Changes to a minibinder against ribosomal protein L24

The target is 50S ribosomal protein L24 from Proteiniclasticum sp. QWL-01.

Target sequence: MHVRKNDKVVVISGNDKGVKSEILEAHPKKGTVLVKDVNIVTKHLKASKNAMKSEIVKMEAPINSSKVMLWCETCKKGVRPSYRFREDGAKVRYCKACDSEL

Starting binder: GEEEEEEDFYEFVNFILRRTAYRLFDRIVEEYGASEKVKRKVRRRLEREIAKSEKYLRENTSPKTSEEETFEIEFDLLEKIRDAMIEVIEEALQ

This is the structural model for those sequences.
Amino acid sequence: MHVRKNDKVVVISGNDKGVKSEILEAHPKKGTVLVKDVNIVTKHLKASKNAMKSEIVKMEAPINSSKVMLWCETCKKGVRPSYRFREDGAKVRYCKACDSEL
Amino acid sequence: GEEEEEEDFYEFVNFILRRTAYRLFDRIVEEYGASEKVKRKVRRRLEREIAKSEKYLRENTSPKTSEEETFEIEFDLLEKIRDAMIEVIEEALQ
Repeated sequence: MHVRKNDKVVVISGNDKGVKSEILEAHPKKGTVLVKDVNIVTKHLKASKNAMKSEIVKMEAPINSSKVMLWCETCKKGVRPSYRFREDGAKVRYCKACDSEL
Repeated sequence: GEEEEEEDFYEFVNFILRRTAYRLFDRIVEEYGASEKVKRKVRRRLEREIAKSEKYLRENTSPKTSEEETFEIEFDLLEKIRDAMIEVIEEALQ
């Protein structure tokens, strides 16, 4: 999966196309992510004796990770990461256009 | 492996539950104008109910449980969590 928790991303398809936000949580095995304020679903919690009226709950529902790209702040666009090794041997993600680490 | 997949699943569903429960907490304490003392009591009860709910999810769902069924279980748990928080607030107002 090209994204992970806390990445800055942009939505590239669907009703939320163009929205810039962050990854709240990822599910690598299903290939889905939760993106803050993206794919919001609304659900009603039933009234009860303690809660005399129904409550409305809004939450992010998962979207396929293919619907997001990493946001490169320097280039001001969504990018797919490229990979390289630093001098210390660590594998890092970077933007091929501007050479920034992502 | 299969154990790693199970933990990834529960990390994901527990995140959804906890995030939503705390959004409810914020709305409820604001709606009732709860003092800081009452907020602390509600938060303690909330954490107990979240722990019970996480245990329930682990016992009643798996990575093979459909997304629709999992969300229905989570919403049922959220109804109970909401009721528990309101109970604490109403007791504190008496």

Every structure and binding effect described here was predicted by computer, not measured.

Step 1. Within the binder, the Leu24Ala change decreased predicted affinity for the target. Leu24, in helix 1, had rested against target Leu45. Alanine made no lasting contact, and binder Leu78 also lost touch with Leu45, suggesting that the larger side chain supported a small hydrophobic cluster. The starting design remained the parent.

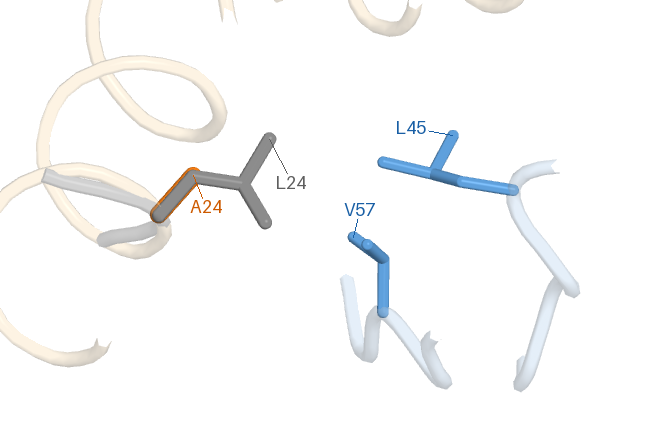
Leu24Ala near target Leu45 and Val57, with the old side chain gray, the new one orange and target residues blue. These views use one predicted model apiece and draw its polar contacts as dashes; some don't hold up in repeat predictions, and the text doesn't count them.

Step 2. Arg82Glu, in helix 3, appeared to impair modelled binding and was dropped. Arginine had hydrogen-bonded to the backbone of target Lys46 and lain against Ala51 and Glu55. Glutamate shifted to target Lys53 and Ser54, while binder Asp83 lost its hydrogen bond to target Ser48. A negative charge probably suited the neighborhood of target Glu55 poorly.

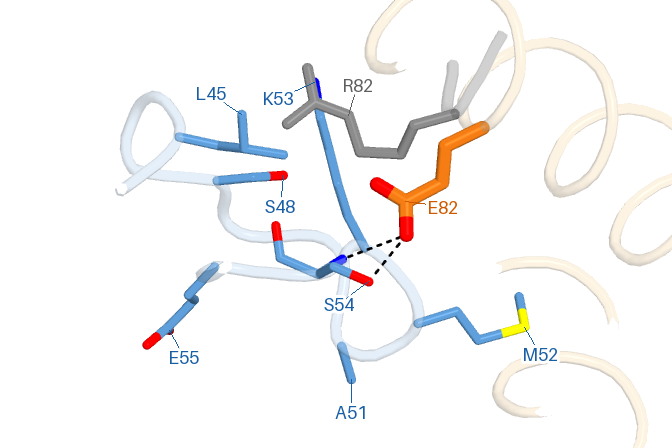
Arg82Glu with target Leu45, Ser48 and Ala51 through Glu55.

Step 3. Engineered into the parent, Glu90Lys tightened predicted binding. Near the end of helix 3, glutamate had only grazed target Asn50. Lysine, which can donate hydrogen bonds, formed one to that residue's backbone. Farther off, binder Glu4 gained a salt bridge to target Lys29, and binder Asp8 a hydrogen bond to its backbone. This became the parent.

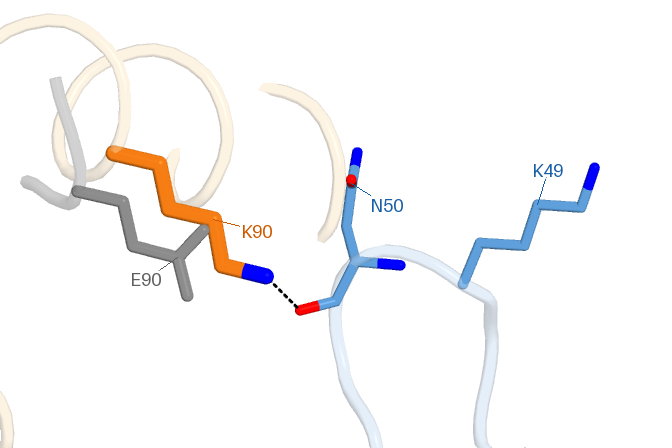
Glu90Lys beside target Lys49 and Asn50.

Step 4. With Phe71Met in helix 3, the binder was predicted to hold the target about as tightly. The ring had covered target Met59, Ala61 and Pro62, whereas methionine touched only Met59. An aromatic side chain seemed dispensable here, but the parent was kept.

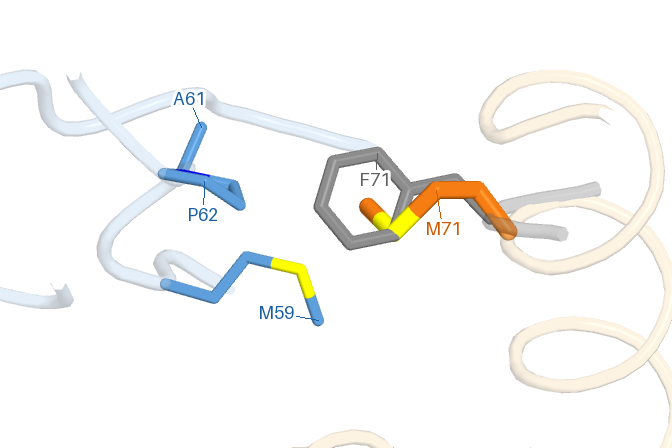
Phe71Met with target Met59, Ala61 and Pro62.

Step 5. Owing to Ile16Phe and Arg82Phe, the modelled complex weakened greatly. Ile16, in helix 1, had sat against target Leu34 and Met59. Arg82 had supplied its backbone hydrogen bond and, in this parent, a salt bridge to target Glu55, neither of which a phenyl ring can make. The variant could not be placed reliably, so its contacts could not show which change mattered more. Both were discarded.

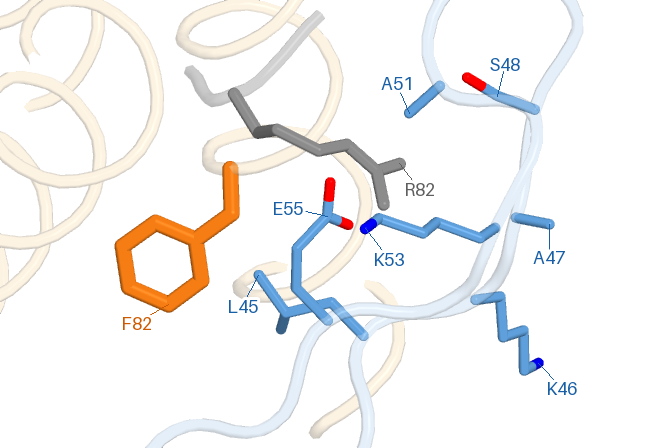
Arg82Phe laid onto the earlier design's pose, near target Lys46, Ala51 and Glu55.

Step 6. Together, Asp8Glu and Phe15Met in helix 1 decreased predicted affinity and were dropped. Glu8 kept the backbone hydrogen bond to target Lys29 and reached Pro28, but lacked aspartate's hydrogen bond to His27. Met15 still touched target Leu24 and Leu34, but not Glu25 as the broader ring had. Binder Glu4 also lost its salt bridge. Either change could have been responsible.

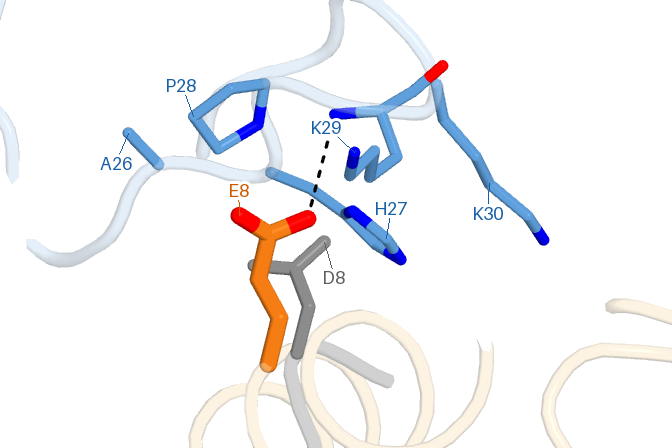
Asp8Glu along target Ala26 through Lys30.

Step 7. Glu11Asp with Phe75Ala appeared to impair predicted binding, and the parent stood. Glu11, in helix 1, had been near the like-charged target Glu25. Phe75, in helix 3, had spanned target Lys43, Leu45, Val57 and Met59. The binder now settled in a different orientation, with both new residues only brushing the target. Removing the ring plausibly cost a hydrophobic anchor, though that change was not tested alone.

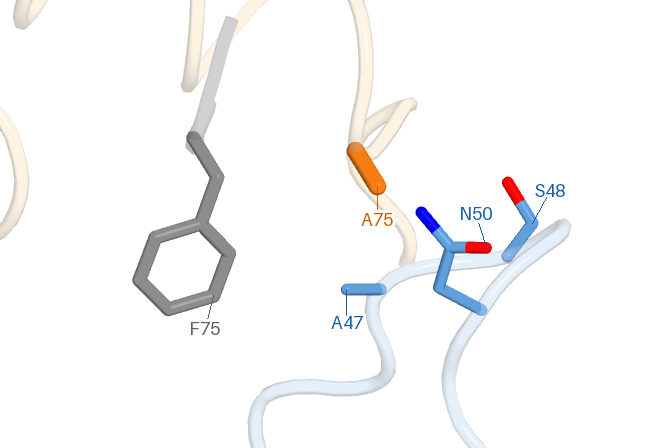
Phe75Ala near target Ala47, Ser48 and Asn50, with the old binder laid onto the new pose.

Step 8. Introduced into the parent, Asp8Glu and Glu74Ile tightened modelled binding. This time Glu8 kept the hydrogen bonds to both target His27 and the Lys29 backbone while adding contact with Pro28, although binder Glu4 again lost its salt bridge. Position 74, in helix 3, had no lasting target contact before or after, so the contacts did not explain any part it played. Both changes were carried forward.

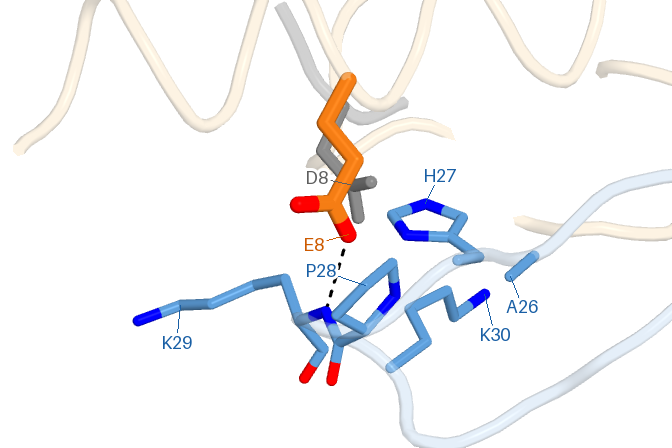
Asp8Glu with target His27, Pro28 and Lys29.

Step 9. With Glu8Asp and Ile16Phe, the binder was predicted to bind far less tightly. Asp8 lost both hydrogen bonds and merely skimmed target Pro28. Phe16 touched target Met59 but not Leu34, and binder Glu67 and Phe75 lost contact with target Pro62 and Val57, respectively. Aspartate had worked in earlier parents and Phe16 had also featured in step 5, so I would suspect the bulky ring. Neither change was kept.

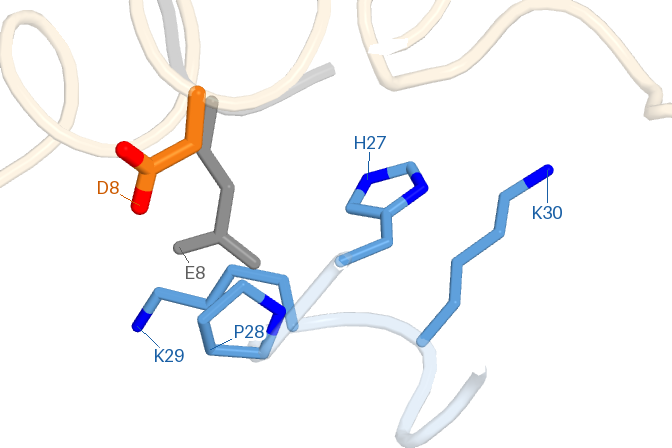
Glu8Asp beside target His27 through Lys30.

Step 10. Owing to Ile16Gln and Phe71Met, the predicted complex strengthened. Glutamine retained isoleucine's contacts with target Leu34 and Met59, and its amide added a hydrogen bond to the Glu60 backbone. Met71 gave up target Pro62, kept Met59 and reached Val41 and Ala61. Binder Ile74 now met target Met59, and binder Phe9 met target His27. Phe71Met alone had been neutral on an earlier parent, which pointed toward glutamine or the combination. This became the parent.

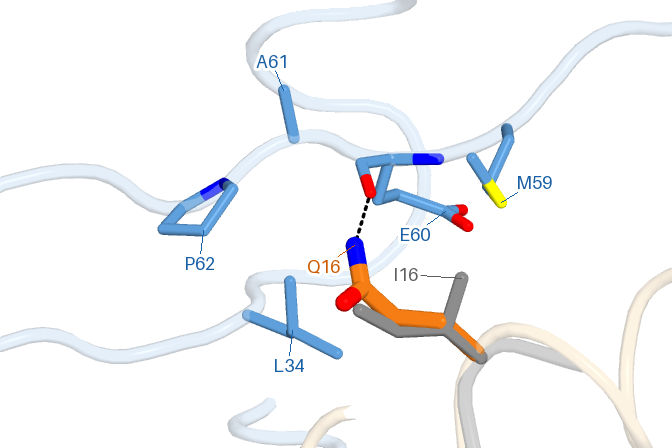
Ile16Gln with target Leu34 and Met59 through Pro62.

Step 11. Tyr10Asp in helix 1 and Ser53Gly in helix 2 left predicted affinity essentially unaltered. Neither position engaged the target consistently before or after, which probably explained the tolerance. The parent stayed.

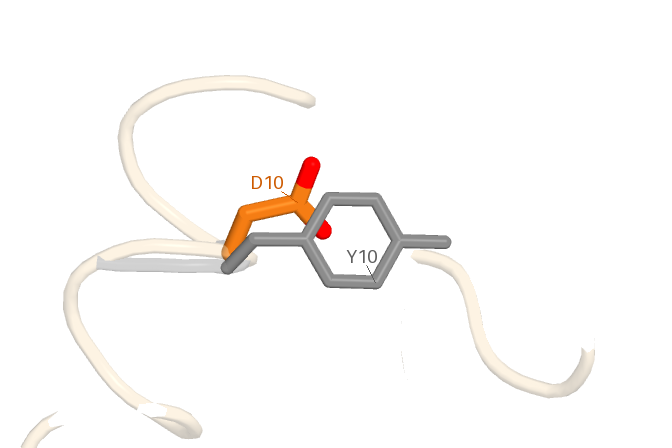
Tyr10Asp, with no target residue close enough to be drawn.

Step 12. Ile28Val and Glu31Arg, both in helix 1, appeared to have little effect on modelled binding and were not adopted. Position 28 made no stable target contact with either side chain. Glu31 had formed a salt bridge with target Lys53, and arginine formed one with target Glu55 instead. With both charges nearby, one ion pair apparently replaced the other.

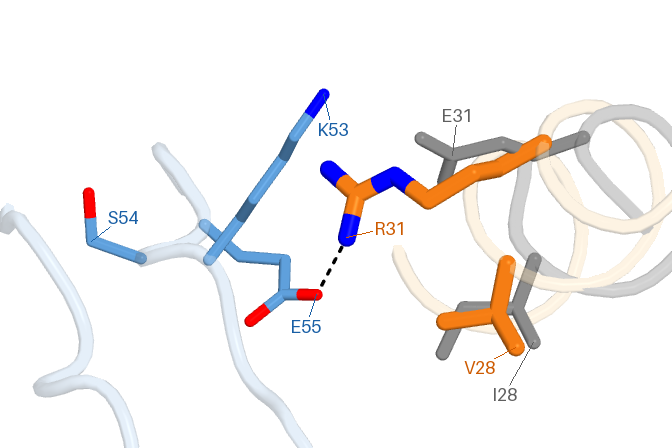
Glu31Arg and Ile28Val near target Lys53, Ser54 and Glu55.

Step 13. Built into the parent, Glu8Gly and Glu11Met loosened predicted binding and were dropped. Met11 lay against target Glu25, which glutamate had hardly reached. Glycine, however, lost both hydrogen bonds at position 8 and only grazed target His27, while binder Phe9 lost that histidine too. Losing this polar attachment likely outweighed the new packing, and glycine can also destabilize a helix.

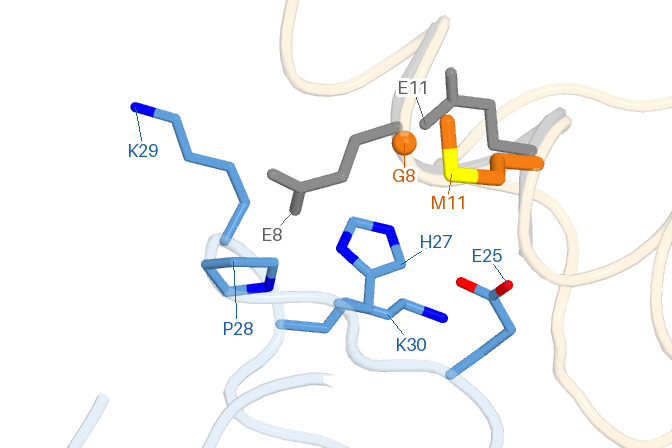
Glu8Gly and Glu11Met with target Glu25 and His27 through Lys30.

Step 14. With Gln16Leu and Ile74Leu, the binder was predicted to bind much less tightly, and the parent stood. Leu16 still touched target Leu34 and Met59 but could not hydrogen-bond to the Glu60 backbone. Leu74 scarcely reached target Met59, and binder Met71 lost target Val41 and Ala61. Both polarity and shape may have mattered, but their shares could not be separated.

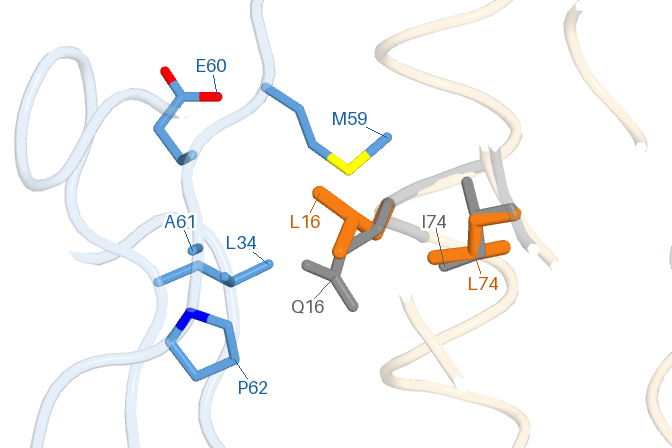
Gln16Leu and Ile74Leu with target Leu34, Met59 and Glu60.

Step 15. After Phe9Met in helix 1, the modelled complex held about as before. Methionine leaned on target His27 as phenylalanine had, so this contact did not seem to require a ring. The change was not carried forward.

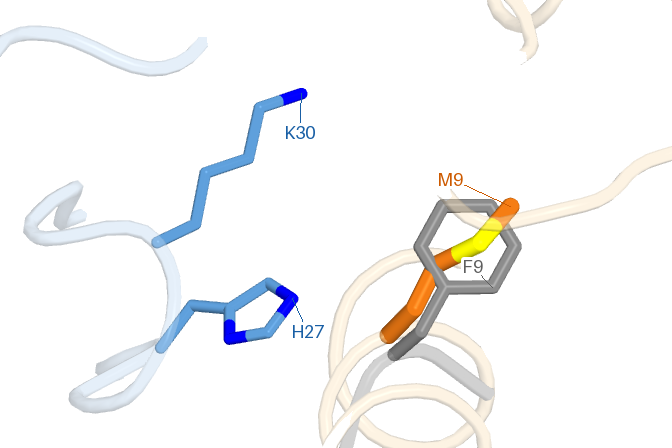
Phe9Met near target His27 and Lys30.

Step 16. Within helix 3, Glu67Arg and Phe75Leu decreased predicted affinity and were discarded. Arg67 only brushed target Ala61 and Pro62, where glutamate had rested on the proline. Leu75 kept target Lys43 and gained Leu45 but lost Val41, Val57 and Met59. Binder Glu8 also lost its hydrogen bond to target His27. As in step 7, a smaller residue probably covered the hydrophobic patch less well, though a second change again clouded the comparison.

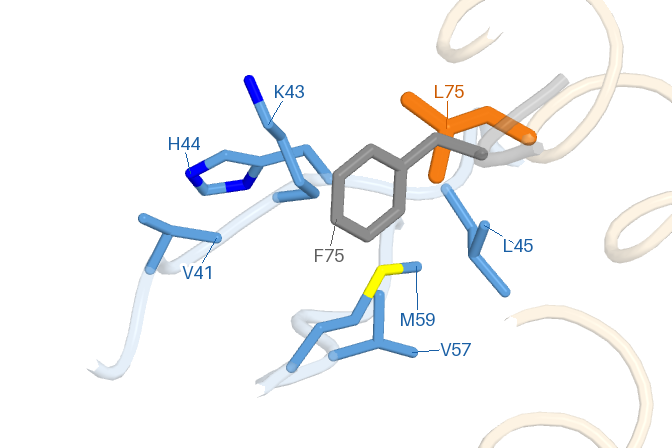
Phe75Leu with target Val41, Lys43, Leu45, Val57 and Met59.

Step 17. Phe9Gln and Glu87Asn appeared to have no real effect on predicted binding, so the parent remained. Glutamine kept the contact with target His27 and added a hydrogen bond to it, without evident benefit. Position 87, in helix 3, only skimmed target Asn50 with either side chain.

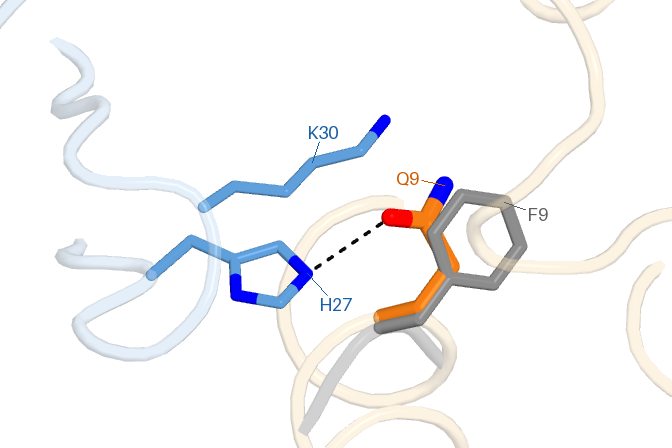
Phe9Gln beside target His27 and Lys30.

The best design was the one from step 10, carrying Asp8Glu, Ile16Gln, Phe71Met, Glu74Ile and Glu90Lys. It was predicted to bind far better than the start, with a confidently modelled interface.

Final binder: GEEEEEEEFYEFVNFQLRRTAYRLFDRIVEEYGASEKVKRKVRRRLEREIAKSEKYLRENTSPKTSEEETMEIIFDLLEKIRDAMIEVIKEALQ

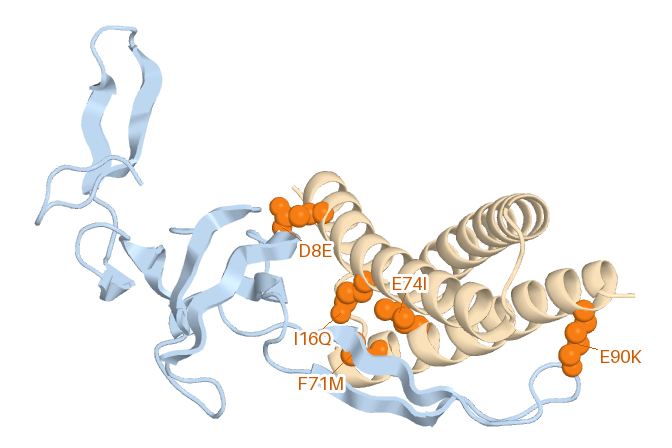
The whole final complex, with the target pale blue, the binder pale orange and the side chains that differ from the start as orange spheres.

Against this target, the predictions favored hydrophobic cover for its strands, supplied by helices 1 and 3. Binder Phe12 and Phe15 lay around target Glu25 and Leu34, while binder Met71, Ile74 and Phe75 gathered around target Met59. They also favored long polar side chains that reached the target's backbone: Glu8 to Lys29, Gln16 to Glu60, Arg82 to Lys46 and Lys90 to Asn50, with Arg82 also pairing with target Glu55. Binder positions 9, 10, 28, 31, 53 and 87 tolerated the substitutions tried.

The predictions argued against alanine at binder position 24 and glutamate at 82. On the weaker evidence of paired changes, they also disfavored glycine at 8, methionine at 15, phenylalanine or leucine at 16, alanine or leucine in place of Phe75, and phenylalanine at 82.